# Mutating a minibinder against a HEPN domain protein

The target is a HEPN domain-containing protein from Phascolarctobacterium sp.

Target sequence: MDEQAKALSAYRLEKAEQCLRSAEIILNIGDDNNLVINRSYYAIFHGMRSVLALESKDFEKHSAVISYFRKEYIKTGKIPVEASKIIGSAFNTRNDSDYEDFYEPSDEDAKEQFNDATRFIAIIKDYLTSVQSEEKQPITKKP

Starting binder: SLEAELQALYGMEEGADDRLNILIKELGENPELTGKEKAEITAMIKATFKGFLAVVARIPEVWRLIEQ

Here is the predicted structure of the unmutated complex.
Amino acid sequence: MDEQAKALSAYRLEKAEQCLRSAEIILNIGDDNNLVINRSYYAIFHGMRSVLALESKDFEKHSAVISYFRKEYIKTGKIPVEASKIIGSAFNTRNDSDYEDFYEPSDEDAKEQFNDATRFIAIIKDYLTSVQSEEKQPITKKP
Amino acid sequence: SLEAELQALYGMEEGADDRLNILIKELGENPELTGKEKAEITAMIKATFKGFLAVVARIPEVWRLIEQ
């Protein structure tokens, strides 16, 4: 695994965590559910990009990042199918929140998206830890 | 060139995202802001970022229109 790819992955994960922290701050203020949703989505988005960075993949369009991540990591079983549901919901809600003039999500909608983003980042962290652990295990250590 | 400017706009989403996180962090950490002031600043931050995302999302469409 390339050291530059590892560094970019860690950088992207840090960005994901910054977005998640921002979502939490705005959620606690309580006056902008659209911004909570936006920040939660970008946490998920950067989380996907942190995994893709390990194979030096990136795409300009958000939909291409999502499609590749689903195909190569979720359909293959590397990442649980739960993640696919989180991604789909977040992308659709972000599109409504960022581009619809009168979309007004409820407090419950914003909290749910934040919780989903938190869960997604936990899944990403578990995956990244697992691939680093396999890289370090001696061949003779078998269950 | 126009192509270079359009590619720069794609890169600007990353920068806008970073600046948004910085502003939100400073908003959350400022003890002198009232809840009403935080709400007003939050709304301004969202409006600015939403406008930027709308422009970025239309970059391929802008390119097609210019070539007509």
């Amino acid at each position: 695994m390339d050291e530059q790819a590892k560094a970019l992955s860690a950088y992207r994960l840090e960005k994901a965590e910054q977005c998640l922290r921002s979502a939490e701050i705005i959620l606690n203020i309580g006056d902008d559910n659209n911004l909570v949703i936006n920040r939660s989505y970008y946490a998920i988005f950067h989380g996907m990009r942190s995994v893709l960075a390990l194979e030096s993949k990136d795409f300009e369009k958000h939909s291409a990042v999502i499609s590749y991540f689903r195909k190569e990591y979720i359909k293959t079983g590397k990442i649980p199918v739960e993640a696919s549901k989180i991604i789909g919901s977040a992308f659709n809600t972000r599109n409504d929140s960022d581009y619809e003039d009168f979309y007004e999500p409820s407090d419950e909608d914003a909290k749910e998206q934040f919780n989903d983003a938190t869960r997604f980042i936990a899944i990403i962290k578990d995956y990244l830890t697992s691939v680093q652990s396999e890289e370090k295990q001696p061949i003779t250590k078998k269950p | 060139s126009l192509e270079a400017e359009l590619q720069a706009l794609y890169g600007m989403e990353e920068g806008a995202d970073d600046r948004l996180n910085i502003l939100i962090k400073e908003l959350g950490e400022n003890p002198e802001l009232t809840g009403k002031e935080k709400a007003e600043i939050t709304a301004m931050i969202k409006a600015t970022f939403k406008g930027f995302l709308a422009v970025v999302a239309r970059i391929p469409e802008v390119w097609r229109l210019i070539e007509q």

All structures and binding changes here are computed predictions, and none has been confirmed by measurement.

## Round 1: Ala39Lys and Trp63Gln

For Ala39Lys with Trp63Gln, predicted binding is much higher than for the starting binder, our first reference. Ala39 only rested against target Asp31, whereas lysine forms a salt bridge with it and reaches target Ile29. Gln63 meets target Lys61, where tryptophan had no stable partner. Either mutation could be responsible, and both go into the new reference.

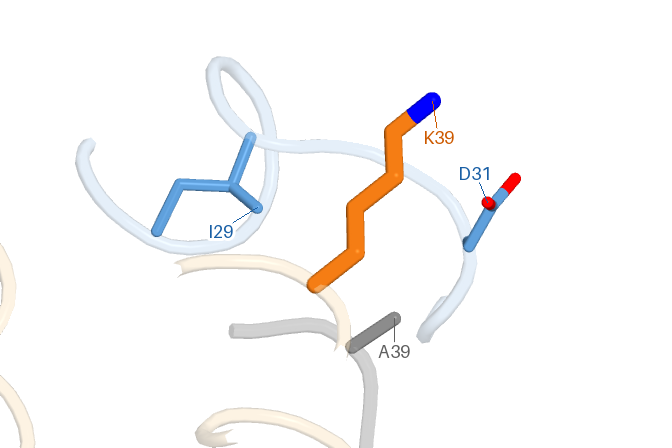
Ala39Lys beside target Ile29 and Asp31, with the old side chain gray, the new one orange and target residues blue. Only one of the repeated predictions is pictured each time, with dashes for its possible hydrogen bonds; the discussion ignores those that don't recur across predictions.

## Round 2: Asn21Ala

Asn21Ala probably makes a far worse binder and is dropped. On the binder's first helix, Asn21 lies against target Gln18 and Cys19 and hydrogen-bonds to target Ser22 and Arg39. A methyl group cannot make those bonds, and the variant finds no reliable binding position, suggesting that this amide is an anchor.

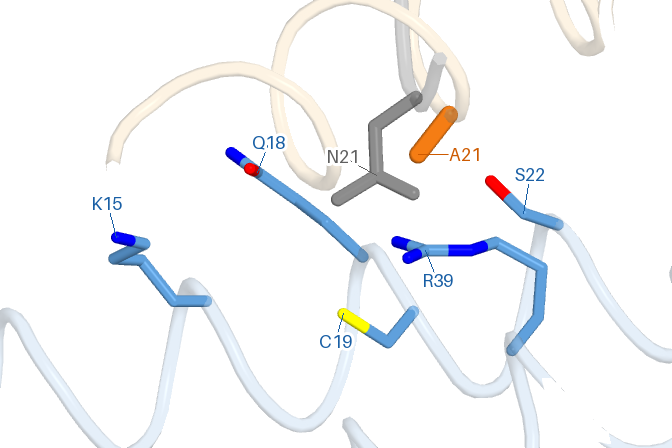
Asn21Ala overlaid on the reference pose, near target Gln18, Cys19, Ser22 and Arg39.

## Round 3: Ile24Tyr and Lys46Glu

Ile24Tyr with Lys46Glu is likely very detrimental to binding, so the reference stands. Ile24 nestles among target Ser22, Ile25, Ile26, Leu35 and Arg39, while Lys46 touches target Asp32. Tyrosine may crowd the first site and glutamate may repel the aspartate, but without a dependable pose we cannot tell.

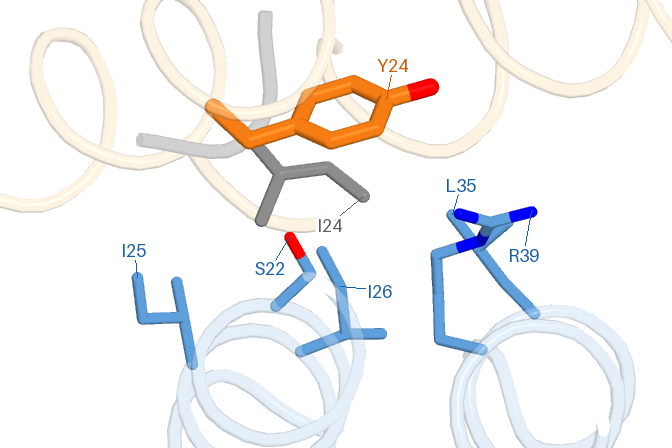
Ile24Tyr overlaid on the reference pose, among target Ser22, Ile25, Ile26, Leu35 and Arg39.

## Round 4: Val56Met

With Val56Met, the modelled association seems to deteriorate, and valine stays. Val56, on the second helix, only grazes target Tyr42, Arg94 and Tyr99. Methionine finds no lasting contact, and binder Glu13 loses its salt bridge to target Arg94, which may account for the cost.

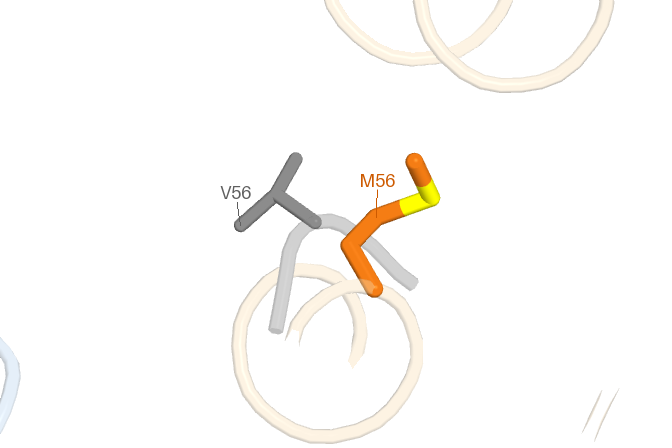
Val56Met with the old binder overlaid on the new pose, and no target residue close enough to draw.

## Round 5: Lys39Ala and Gln63Ala

The complex bearing Lys39Ala and Gln63Ala is predicted to be far looser than the reference, which we keep. The alanines remove the charge that paired with target Asp31 and the side chain that reached target Lys61, and no convincing pose remains. At least one of these positions seems to matter.

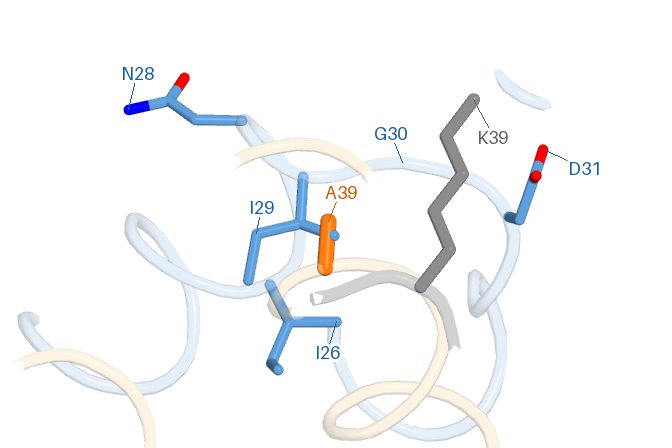
Lys39Ala overlaid on the reference pose, near target Ile26, Ile29 and Asp31.

## Round 6: Gln63Glu

Gln63Glu greatly enhances predicted affinity and becomes the reference. Like glutamine, glutamate lies against target Lys61, and its negative charge plausibly suits that neighbour, although no salt bridge appears between them. Elsewhere, binder Glu14 gains a hydrogen bond to target Tyr11 and binder Glu29 meets target Ile25, while the Glu13 bridge to target Arg94 goes.

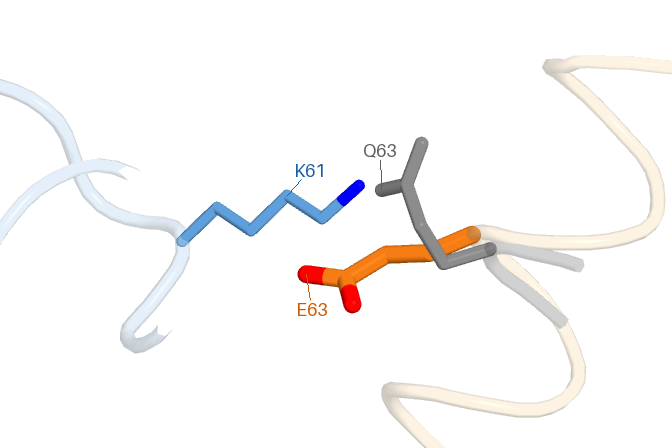
Gln63Glu beside target Lys61.

## Round 7: Glu63Asp

For Glu63Asp, computed binding is much lower, and glutamate stays. Aspartate still touches target Lys61, but the binder shifts, and its Glu29 leaves target Arg21 and Ile25. The charge is unchanged, so I infer that reach matters too: the shorter acid may hold Lys61 at the expense of distant contacts.

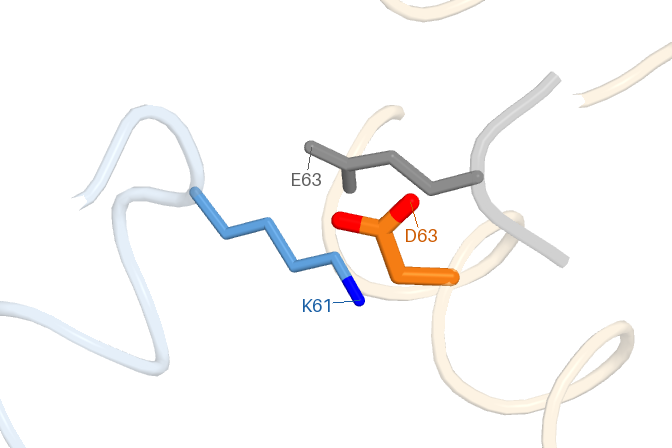
Glu63Asp beside target Lys61.

## Round 8: Phe52Asp

Phe52Asp is probably a far worse binder and is set aside. Phe52 packs against target Tyr42, whereas aspartate keeps no consistent contact. A short, charged side chain is presumably a poor cover for an aromatic ring.

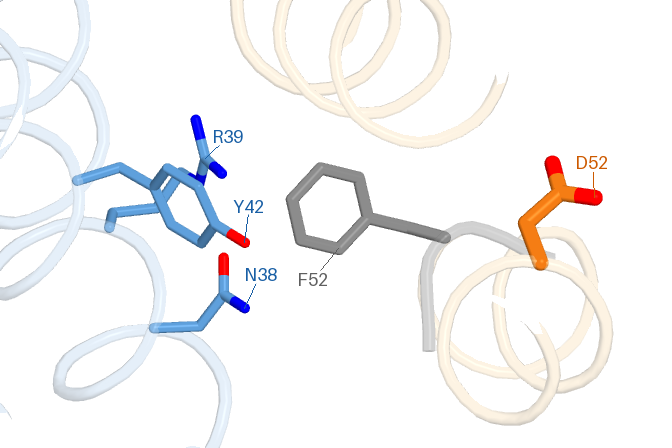
Phe52Asp near target Asn38, Arg39 and Tyr42.

## Round 9: Leu20Phe

Leu20Phe is likely detrimental to binding, so leucine remains. Leu20 sits against target Leu35 and Arg39, and phenylalanine holds neither steadily. Both side chains are hydrophobic, so the difference may lie in shape.

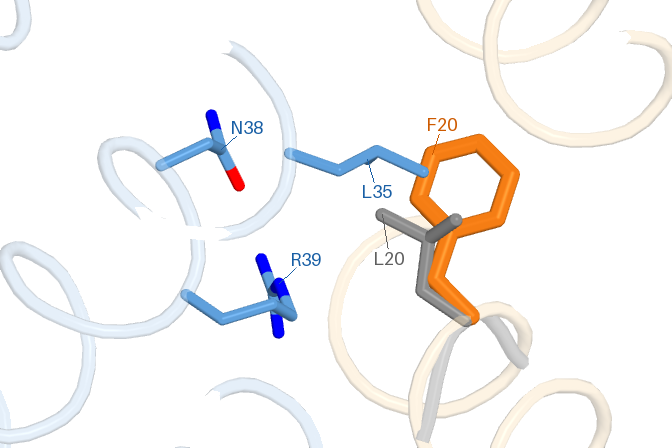
Leu20Phe near target Leu35, Asn38 and Arg39.

## Round 10: Asp18Arg, Leu20Lys and Ile24Leu

With Asp18Arg, Leu20Lys and Ile24Leu, the predicted association deteriorates sharply, and none is kept. Arginine replaces the acid that paired with target Lys15, lysine brings positive charge toward target Arg39, and leucine alters the branching beside target Ile25 and Ile26. Repulsion is a reasonable suspect, but the pose is unresolved and no mutation is isolated.

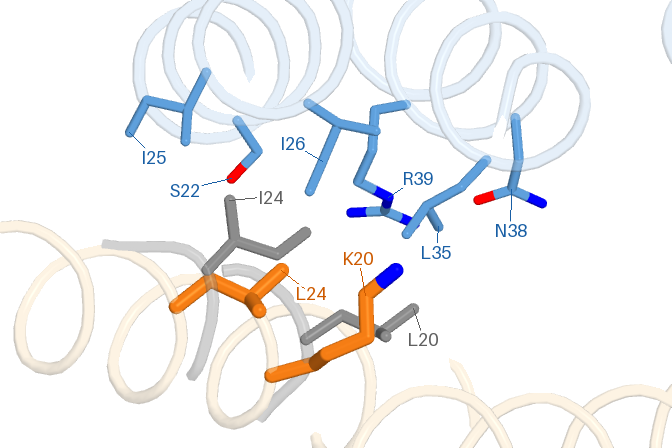
Ile24Leu and Leu20Lys overlaid on the reference pose, near target Ile25, Ile26, Leu35 and Arg39.

## Round 11: Glu37Gln, Phe52Met and Pro60Asn

The complex bearing Glu37Gln, Phe52Met and Pro60Asn is likely tighter, and this becomes the reference. Position 37 has no regular target partner before or after. Met52 preserves the packing on target Tyr42, so a ring seems unnecessary. Pro60 merely brushed target Tyr99, whereas Asn60 hydrogen-bonds to target Asp98. Binder Glu13 also regains its bridge to target Arg94. The credit belongs to the set.

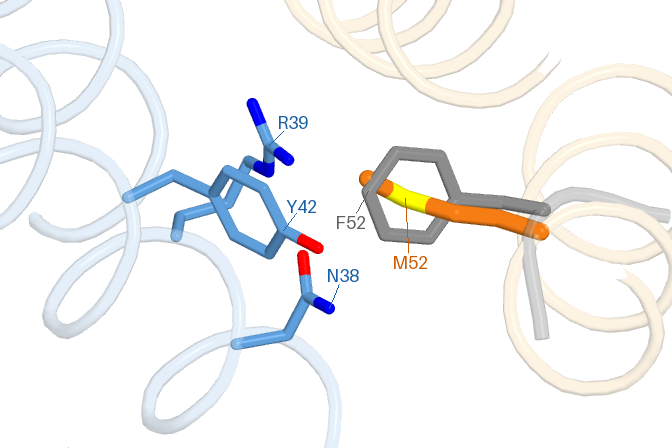
Phe52Met near target Asn38, Arg39 and Tyr42.

## Round 12: Lys46Leu and Phe49Ser

Lys46Leu with Phe49Ser is about neutral for predicted affinity, and the reference is unchanged. Leu46 gives up a salt bridge to target Asp31. Phe49 covered target Asn34, Leu35 and Asn38, while serine just skims Leu35. The contacts do not explain why these losses cost so little.

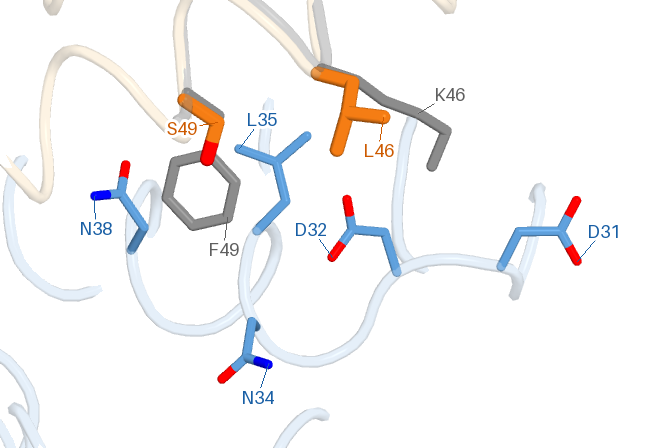
Phe49Ser and Lys46Leu near target Asp31, Asn34, Leu35 and Asn38.

## Round 13: Phe49Asn, Met52Leu and Asn60Glu

For Phe49Asn, Met52Leu and Asn60Glu, predicted binding is steady, and we keep the reference. Asn49 retains only target Leu35, and Leu52 still packs on target Tyr42. Binder Glu60 trades the hydrogen bond to target Asp98 for a salt bridge to target Arg94, which binder Glu13 loses. It also sits near Asp98's like charge, so gains and losses may cancel.

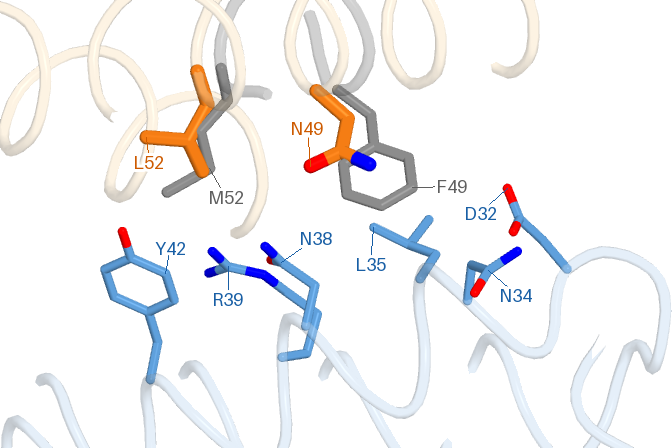
Phe49Asn and Met52Leu near target Asn34, Leu35, Asn38 and Tyr42.

## Round 14: Glu14Ser, Leu20Trp and Ile24Asp

Glu14Ser, Leu20Trp and Ile24Asp probably make a far worse binder and are discarded. Ser14 loses glutamate's faint contact with target Tyr11, Arg12 and Lys15. Trp20 keeps target Leu35 and Arg39 and adds Asn38. Asp24 hydrogen-bonds to target Ser22 but abandons the hydrophobic patch around it, which I suspect is the main cost, though it is not isolated.

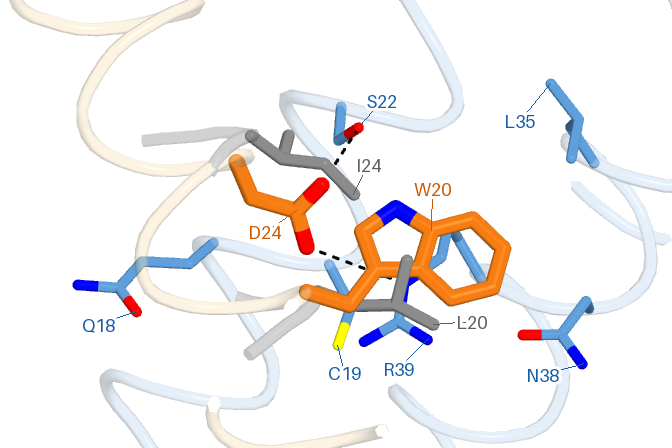
Ile24Asp and Leu20Trp near target Ser22, Leu35, Asn38 and Arg39, with the old binder overlaid on the new pose.

## Round 15: Asn21Tyr and Ile24Trp

Asn21Tyr with Ile24Trp is likely very detrimental to binding, and the reference holds. Tyr21 touches only target Gln18, forfeiting the hydrogen bonds to Ser22 and Arg39. Trp24 loses target Ile25 and Arg39. Binder Leu20, Leu27 and Glu29 also shed contacts, as though the bulky rings prop the helix away.

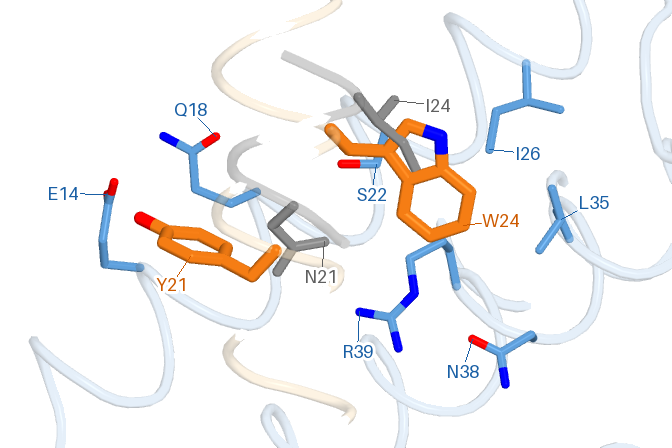
Ile24Trp and Asn21Tyr near target Gln18, Ser22, Ile26, Leu35 and Arg39.

## Round 16: Glu40Gln and Leu65Met

With Glu40Gln and Leu65Met, the modelled association seems to hold, and neither is adopted. Neither position engages the target consistently, before or after. Hydrogen bonds from binder Gln7 to target Glu60 and binder Asn60 to target Asp98 disappear without evident cost.

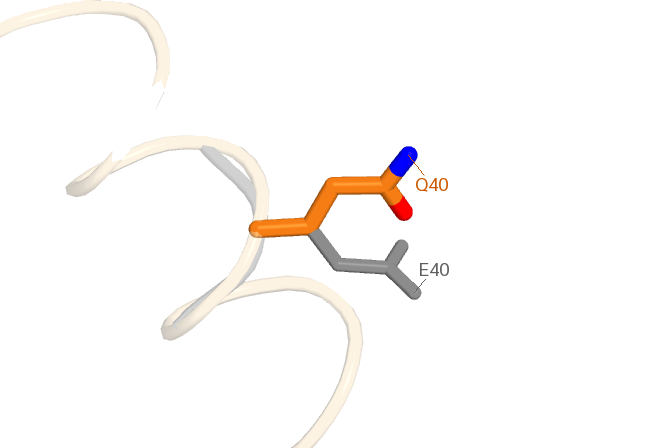
Glu40Gln, with no target residue close enough to draw.

## What this target wants from a binder

The best design comes from round 11 and is predicted to bind far better than the start. It carries Glu37Gln, Ala39Lys, Phe52Met, Pro60Asn and Trp63Glu.

Final binder: SLEAELQALYGMEEGADDRLNILIKELGENPELTGKQKKEITAMIKATFKGMLAVVARINEVERLIEQ

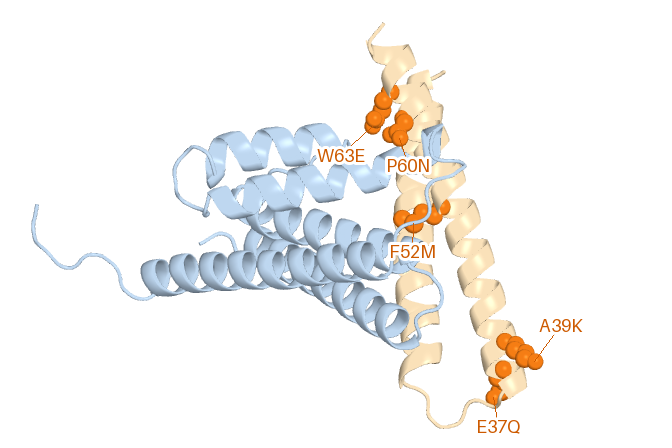
The final complex, with the target pale blue, the binder pale orange and the mutated side chains as orange spheres.

The predictions favor keeping the binder's first helix intact. Asn21 supplies a compact amide for target Ser22 and Arg39, while Leu20 and Ile24 offer aliphatic surface around target Leu35. Binder Glu13, Asp17, Asp18 and Glu29 pair with target Arg94, Arg39, Lys15 and Arg21, respectively, though none was mutated alone.

On the second helix, they favor glutamate at 63 beside target Lys61, a hydrophobic residue at 52 against target Tyr42, and valine over methionine at 56. Positions 46 and 49 appear tolerant, and Lys39 keeps no steady contact in the final model.

They argue against alanine at 21, phenylalanine at 20, and aspartate at 52 or 63. Every combination that replaced Ile24 also fared far worse, so that isoleucine is best left alone.